Scientist: The target is pyridoxamine 5'-phosphate oxidase from Actinomycetota: MHAKIDRRFSDPSAKPTPWETTERTLRDAELYWITTVRADGRPHVTPLVGVLHAGALHFCTGLREQKYRNLQAQSALALTTGANTWAAGLDVVVEGVATRLDDNAELQAVADAYVDKYGEVWRFTVGDGVFDDNEGGPAAVFRVDAGKVIAFAKAPHGQTTYAP

The starting design is a 73-residue minibinder: GYAGLSPEERKRAYDRALAKHKRTMREVRRKANAGEPIDMPGVLAFLRELAAVEAFKPMYLKLYLLLIAVADR

Predicted structure:
Amino acid sequence: MHAKIDRRFSDPSAKPTPWETTERTLRDAELYWITTVRADGRPHVTPLVGVLHAGALHFCTGLREQKYRNLQAQSALALTTGANTWAAGLDVVVEGVATRLDDNAELQAVADAYVDKYGEVWRFTVGDGVFDDNEGGPAAVFRVDAGKVIAFAKAPHGQTTYAP
Amino acid sequence: GYAGLSPEERKRAYDRALAKHKRTMREVRRKANAGEPIDMPGVLAFLRELAAVEAFKPMYLKLYLLLIAVADR
């Protein structure tokens, strides 16, 4: 991934945010906000957890949740993270599409990444193409296939996008 | 507080919290699926308990996100 700063809307002293910095922000973020689109076109936004694995963000959702239903109708989503402070931190937006994972070996790797990031309380068992946490029903696992990633740096202001 | 406990006392406190967390998660999911009322005062009191201890943060987060998902059904 190579960084491209938007000179039109960035402080002259701002440098492109390196991909490694943006990737670390995405990897280390405790929470994200996910935006999906309802059948009637209205946005649906909630907090969620997620993991960066094999270069992509992954998340899971129960089959009775609104975001699961939205993703059945269309796969478009956005994932965002940031400190919600005006003078510090990096705000990152990932726009893309959700792709369902149902291969148990791939699911196991993502389940291990959850434990690595959030601890044993977040251990899922894998089977039949889903996650199971033993306290409820199954969860579907999605990979975010990013179409656009943009990082908004503060002090100095800089806007950076990324391309392969 | 939790920080002042011995390692053995912290382990017991953690195990009690984890057992209560698992029961709470199951009961919230069961009631939501059945259309039954959830004991929200009890659940919210437990969230406050979890929030007070750094070691319980993963439990807090999981229950917090469950409540968001259930409310939005």

How does it sit?

Colleague: It uses two helices. On binder helix 3, Pro58, Leu61, Leu65 and Ile68 cover a mostly hydrophobic target patch that includes Pro47, Val49, Tyr118, Val121 and Trp122. Binder helix 1 lies along the target loop from Asp133 to Gly136 and reaches target Arg64. All structures and outcomes here are computed, with nothing measured in a lab.

Scientist: With His21Val, Asn33Val and Ala69Ser, is the binder predicted to attach better?

Colleague: No, less well. Val33 cannot make the hydrogen bond Asn33 offers target Arg64, Ser69 only grazes target Glu65, and Val21 loses a faint touch on target Val121. Any of these could contribute. The starting design remains our reference, the best so far, on which each variant is built.

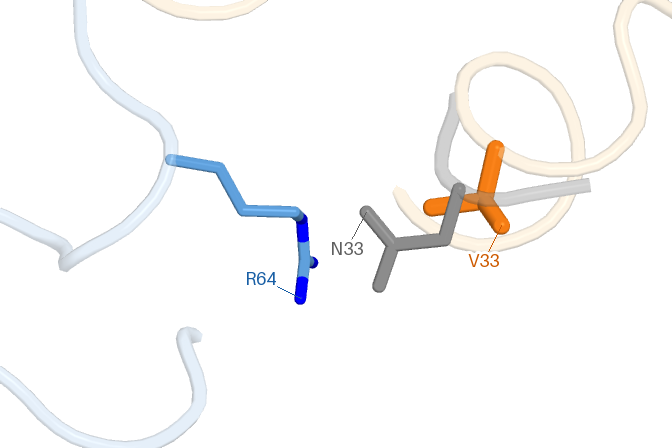
Asn33Val beside target Arg64, with the old side chain gray, the new one orange and target residues blue. These views use one predicted model apiece and draw its polar contacts as dashes; the text counts only contacts that most of the models share.

Scientist: Do Arg26Lys and Leu65Tyr give better predicted affinity than the reference?

Colleague: No, poorer. Tyr65 keeps the leucine's hydrophobic partners, but Lys26 leaves target Glu135, as do binder Lys22 and Met25. That loosening of helix 1 may be the cost, though either mutation could cause it.

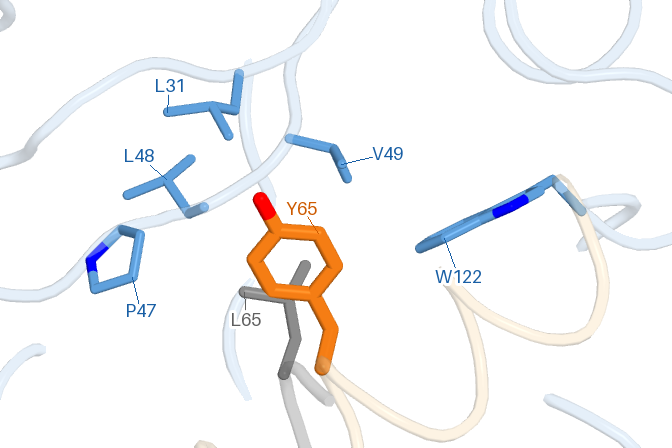
Leu65Tyr among target Leu31, Pro47, Leu48, Val49 and Trp122.

Scientist: Do Pro58Phe and Lys62Tyr make the modelled binder less sticky?

Colleague: No, about equally sticky. Phe58 trades target Val121 for Tyr118 and keeps the backbone hydrogen bond to Trp122. Tyr62 still lies against target Trp122 and replaces the salt bridge to Asp133 with a hydrogen bond. The reference stays.

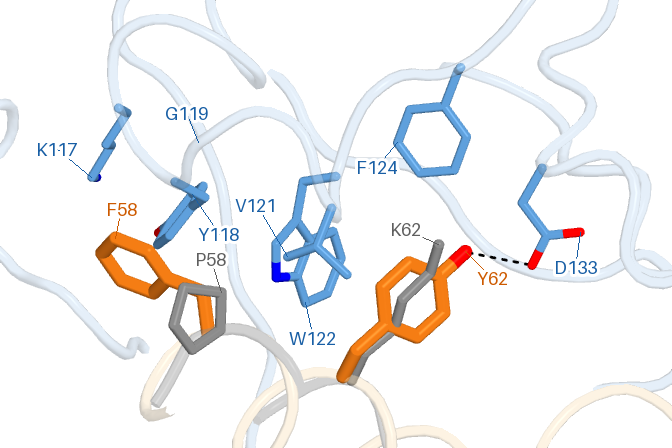
Pro58Phe and Lys62Tyr near target Tyr118, Val121, Trp122 and Asp133.

Scientist: How would you tag the prediction for Arg29Leu with Asn33Asp: better, worse or tie?

Colleague: Better, so this becomes the reference. Leu29 gives up the arginine's bonds to target Asp133 and Glu135, keeping only contact with Gly136. Asp33 turns a hydrogen bond with target Arg64 into a salt bridge. Pairing opposite charges is a plausible reason, but the mutations come together.

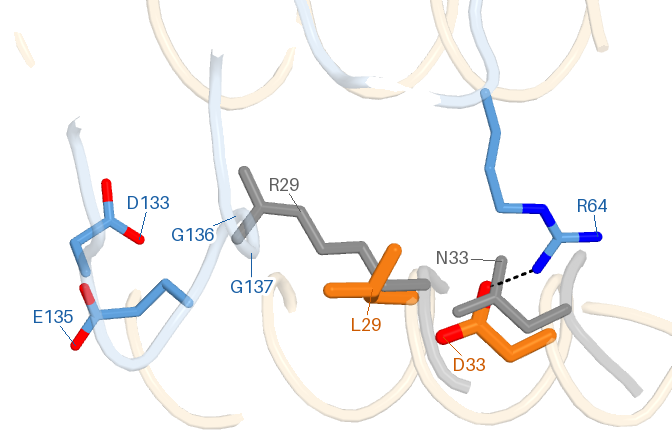
Arg29Leu and Asn33Asp with target Arg64, Asp133, Glu135 and Gly136.

Scientist: Is attachment expected to improve with Leu61Trp and Tyr64Gln?

Colleague: No, it weakens. Leu61 nestles among target Leu31, Val49, Tyr118 and Trp122, whereas the bulkier tryptophan meets only Tyr118 and Glu30. Gln64 loses the tyrosine's contact with target Pro47. Both probably leave the hydrophobic patch less well covered.

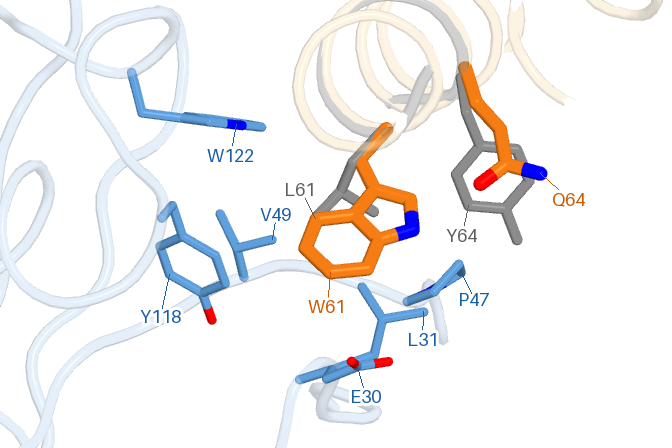
Leu61Trp and Tyr64Gln near target Leu31, Pro47, Val49, Tyr118 and Trp122.

Scientist: Do Leu61Met and Arg73Phe raise the computed affinity?

Colleague: No, it is about equal. Of the leucine's partners, Met61 keeps only target Tyr118. Phe73 stays against target Arg64 without the arginine's repelling positive charge. A loss and a gain may cancel, and neither mutation is kept.

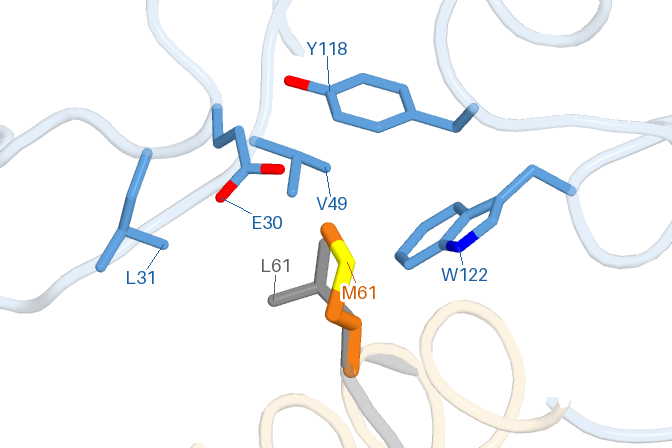
Leu61Met among target Leu31, Val49, Tyr118 and Trp122.

Scientist: With His21Phe and Asp33Asn, is the binder predicted to be less sticky?

Colleague: No, much the same. Phe21 rests on target Val121, which the histidine only brushes, while Asn33 reduces the salt bridge with target Arg64 to a hydrogen bond. The added hydrophobic contact might offset that.

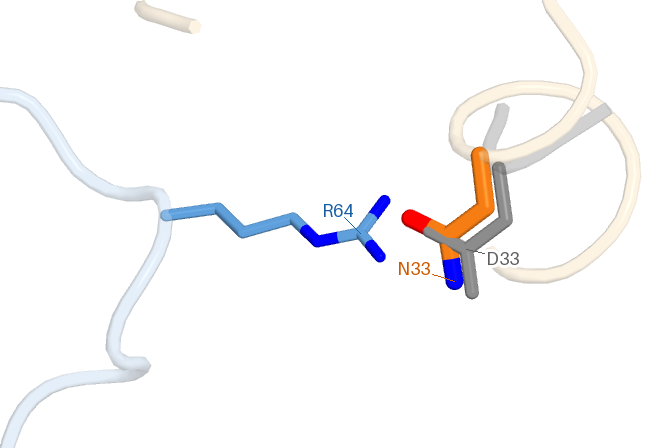
Asp33Asn beside target Arg64.

Scientist: What is the predicted verdict on Leu18Pro with Met25Glu?

Colleague: Far worse. Binder Leu18 has only a fleeting contact with target Val121, but proline lacks the backbone hydrogen a helix needs and could distort helix 1. Glu25 also puts a negative charge against target Glu135. Binder Lys22 and Arg26 both lose that glutamate, which fits either explanation.

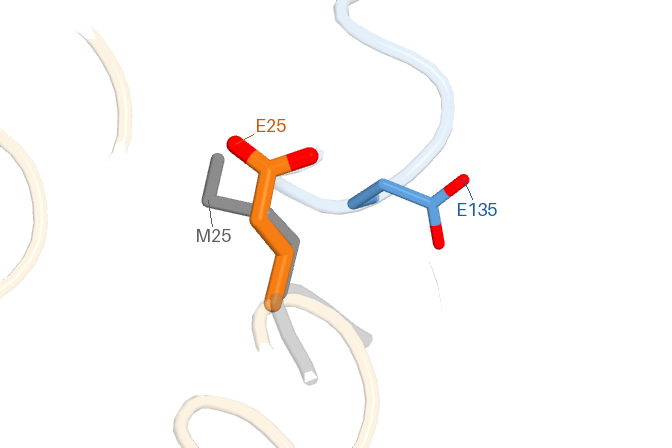
Met25Glu beside target Glu135.

Scientist: Does the modelled binder attach better after Ile68Thr and Asp72Pro?

Colleague: No, less well. The smaller Thr68 keeps target Pro47 but loses Thr46. Pro72 forfeits the aspartate's hydrogen bonds to target His44 and the Gln66 backbone. Together they seem to loosen the end of helix 3.

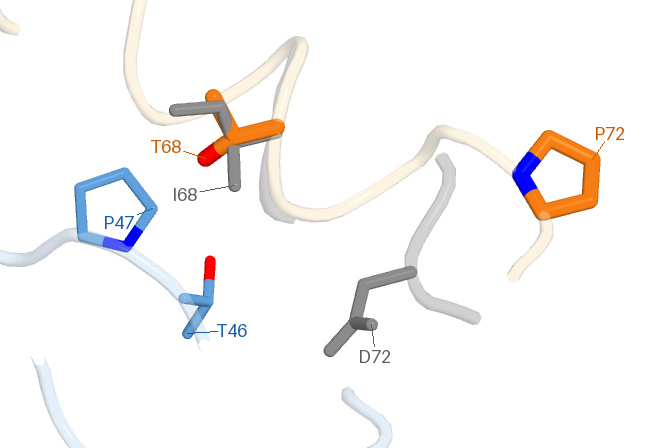
Ile68Thr and Asp72Pro with target Thr46 and Pro47, the old binder laid onto the new pose.

Scientist: Is predicted affinity higher with Lys20Glu and Leu29Arg?

Colleague: No, about equal. Binder position 20 has no lasting target contact with either charge. Arg29 keeps the leucine's contact with target Gly136 and adds a hydrogen bond to the Glu135 backbone, without evident benefit. The reference is unchanged.

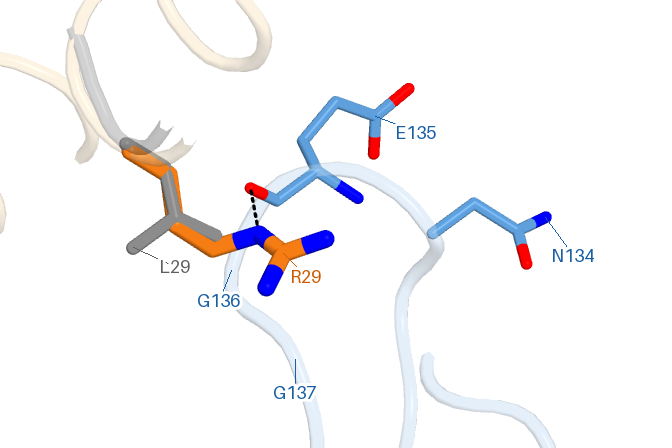
Leu29Arg along target Asn134, Glu135, Gly136 and Gly137.

Scientist: Do Leu65Met, Ala69Gly and Arg73Glu reduce the expected stickiness?

Colleague: No, it holds about level. Met65 adds target Leu48 to the leucine's partners, while Gly69 nearly loses target Glu65. Glu73 removes a like charge near target Arg64 but finds no stable partner. None is adopted.

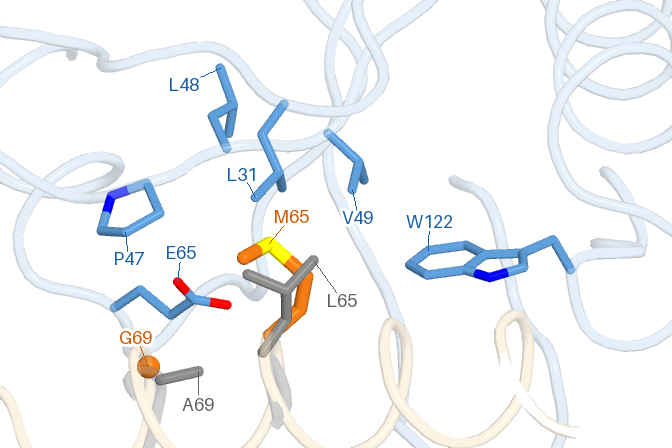
Leu65Met and Ala69Gly near target Pro47, Leu48, Val49, Glu65 and Trp122.

Scientist: Better, worse or tie for Lys22Val with Arg26Glu, as computed?

Colleague: Worse. Both original residues lie against target Glu135, and Arg26 forms a salt bridge with it. Val22 no longer reaches the target, and Glu26 just skims target Asn134. This acidic loop appears to prefer long, positive side chains opposite it.

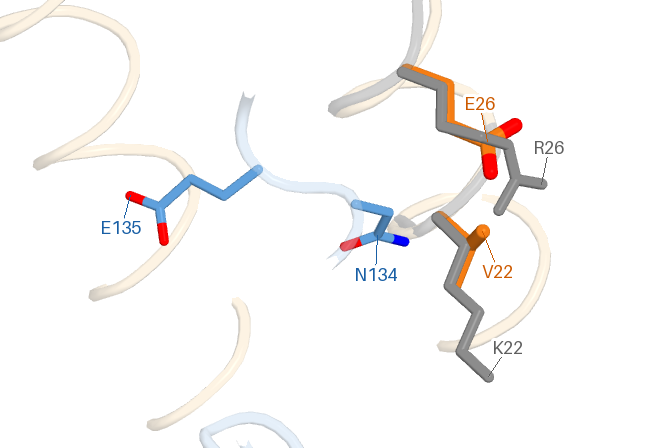
Lys22Val and Arg26Glu near target Asn134 and Glu135.

Scientist: Do Lys22Arg, Leu65Ile and Ile68Leu improve the predicted attachment?

Colleague: No, it is about as before. Arg22 gains a salt bridge to target Glu135, Ile65 exchanges target Pro47 for Leu48, and Leu68 loses target Thr46. Each preserves the side chain's chemical character, which may explain the tolerance.

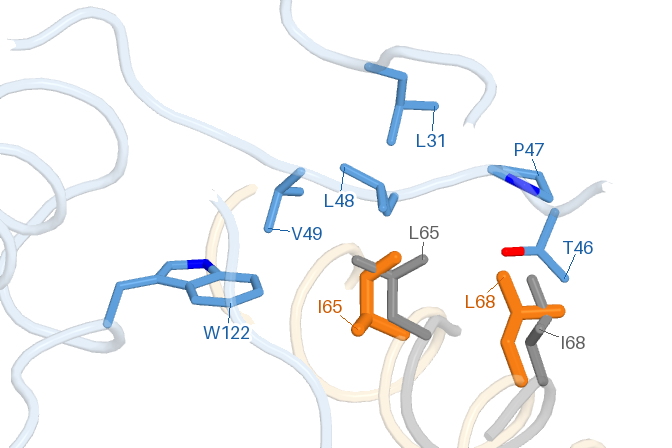
Leu65Ile and Ile68Leu among target Thr46, Pro47, Leu48, Val49 and Trp122.

Scientist: Do Asp33Asn and Ala69Gly beat the reference in modelled affinity?

Colleague: No, it is poorer. The salt bridge to target Arg64 again becomes a hydrogen bond, and Gly69 has little contact with target Glu65. Binder Pro58 also slips off target Val121. Each mutation has appeared in a tie, so perhaps their costs add up here with nothing to compensate.

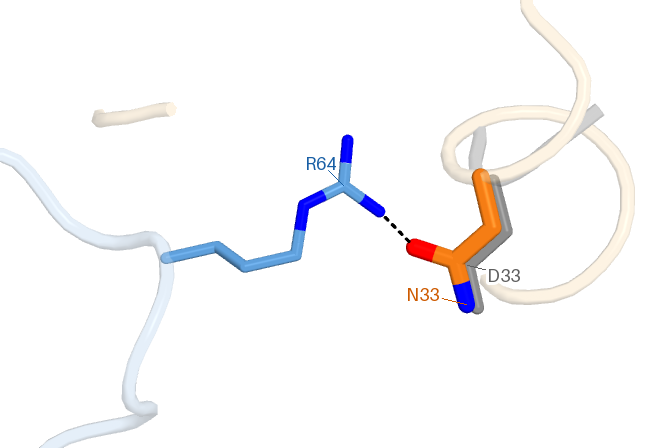
Asp33Asn next to target Arg64.

Scientist: Do Asp33Leu and Ala69Met make it less sticky in the prediction?

Colleague: Yes, less sticky. Leu33 touches target Arg64 but cannot pair with its charge, and Met69 meets target Glu65 as the alanine does. Binder Arg26 also loses its salt bridge to target Glu135. The missing charge pairs are likely suspects.

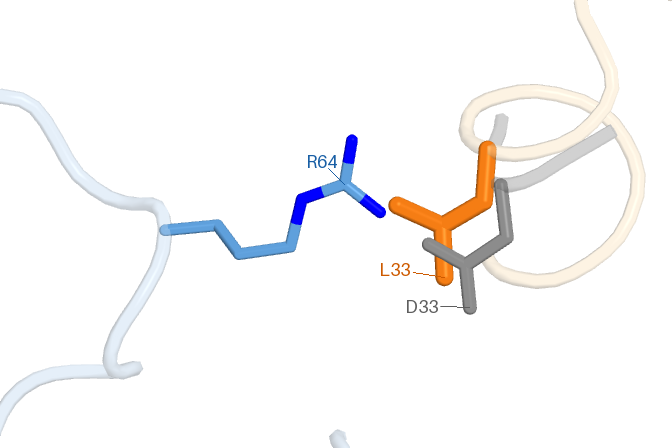
Asp33Leu beside target Arg64.

Scientist: Which tag does the prediction give Pro58Tyr with Lys62Phe?

Colleague: Worse, by a large margin. The variant cannot be placed reliably, so its contacts are unknown. In the reference, Pro58 and Lys62 hold target Val121 and Trp122, and Lys62 forms salt bridges to Asp133 and Glu135. Phenylalanine cannot bond to those acids, whereas the tyrosine in the earlier tie reaches Asp133. That may matter, but Tyr58 could also be responsible.

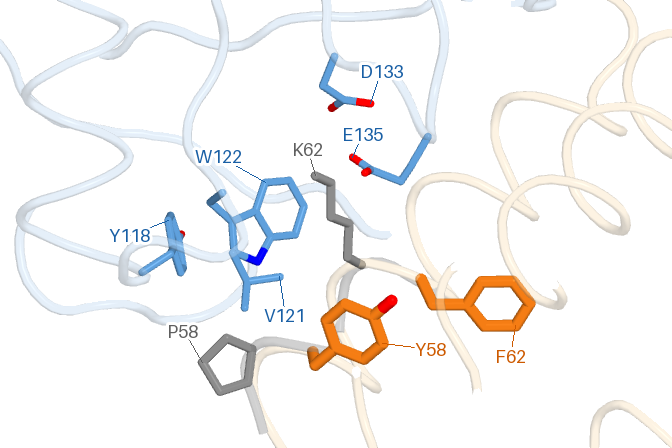
Pro58Tyr and Lys62Phe near target Val121, Trp122, Asp133 and Glu135, the variant laid onto the reference pose.

Scientist: With Tyr64Trp, Leu65Met and Ala69Gly, is the binder expected to attach better?

Colleague: Yes, and all three enter the reference. Trp64 keeps target Pro47 and extends to Leu31, which binder Leu61 gives up. Met65 adds target Leu48, Gly69 mostly withdraws from target Glu65, and binder Asp72 gains contact with target Gln66. Since Met65 and Gly69 tie when combined with Glu73, the larger ring is a plausible contributor, though it is never tested alone.

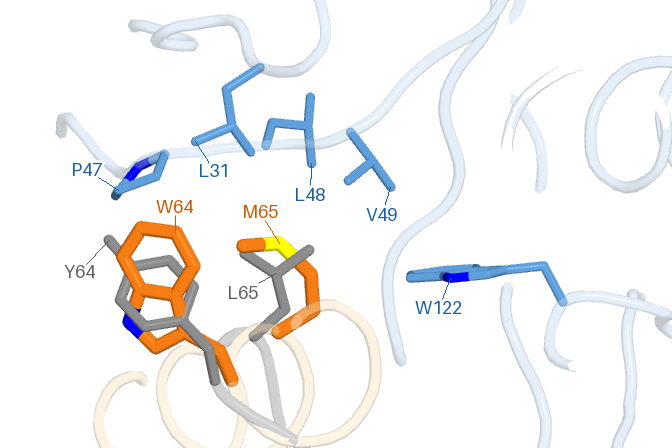
Tyr64Trp and Leu65Met against target Leu31, Pro47, Leu48, Val49 and Trp122.

Scientist: Do Leu29Arg and Arg73Glu give better computed affinity than that reference?

Colleague: Yes, better, and both are carried forward. Glu73 replaces repulsion from target Arg64 with a salt bridge. Arg29 keeps contact with target Gly136, though it brings its own positive charge near Arg64. Both mutations appear in earlier ties, where Glu73 lacks this bridge, so the benefit may depend on the surrounding residues.

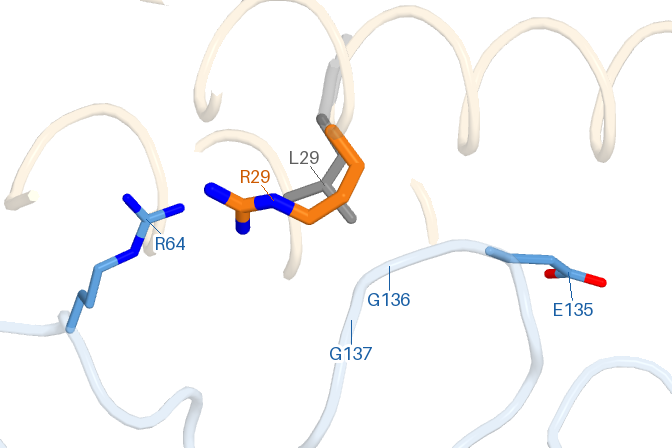
Leu29Arg near target Arg64, Glu135 and Gly136.

Scientist: Do Lys57Asn and Met65Arg lower the predicted stickiness?

Colleague: No, it is about the same. Asn57 loses the salt bridge to target Glu30. Arg65 leaves target Pro47 and Val49 but keeps Leu48 and Trp122. It also gains a salt bridge to target Glu65 and a hydrogen bond to the Cys60 backbone, while approaching the positive Lys67. These exchanges may balance, and the reference stands.

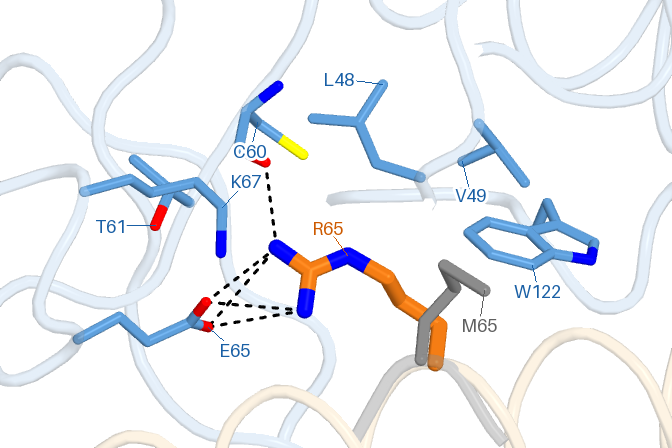
Met65Arg among target Leu48, Val49, Cys60, Glu65, Lys67 and Trp122.

Scientist: Which design is best overall?

Colleague: The current reference, carrying Asn33Asp, Tyr64Trp, Leu65Met, Ala69Gly and Arg73Glu, with Arg29 restored. It is predicted to bind far better than the start, with a confidently modelled interface: GYAGLSPEERKRAYDRALAKHKRTMREVRRKADAGEPIDMPGVLAFLRELAAVEAFKPMYLKLWMLLIGVADE

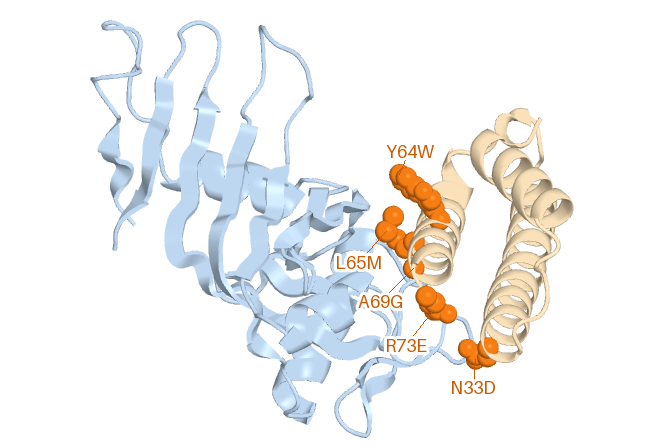
The final complex, with the target pale blue, the binder pale orange and side chains that differ from the start as orange spheres.

Scientist: So what does this target want from a binder?

Colleague: The predictions favor hydrophobic coverage flanked by complementary charges, although combined mutations leave individual contributions uncertain. On binder helix 3, they favor Leu61, Trp64, Met65 and Ile68 over the target surface around Leu31, Pro47, Val49 and Trp122, with some latitude at position 65. Binder Pro58 and Lys62 hold target Val121 and Trp122, and position 62 seems to need a polar tip for Asp133. Binder Asp72 supplies a hydrogen bond to target His44.

Target Arg64 is best met by acidic residues at binder positions 33 and 73, and target Glu135 by positive ones at 22 and 26. The predictions argue against acids facing Glu135, hydrophobic residues at binder position 33, and prolines at 18 or 72. They also disfavor tryptophan at 61 with glutamine at 64, and especially tyrosine at 58 with phenylalanine at 62.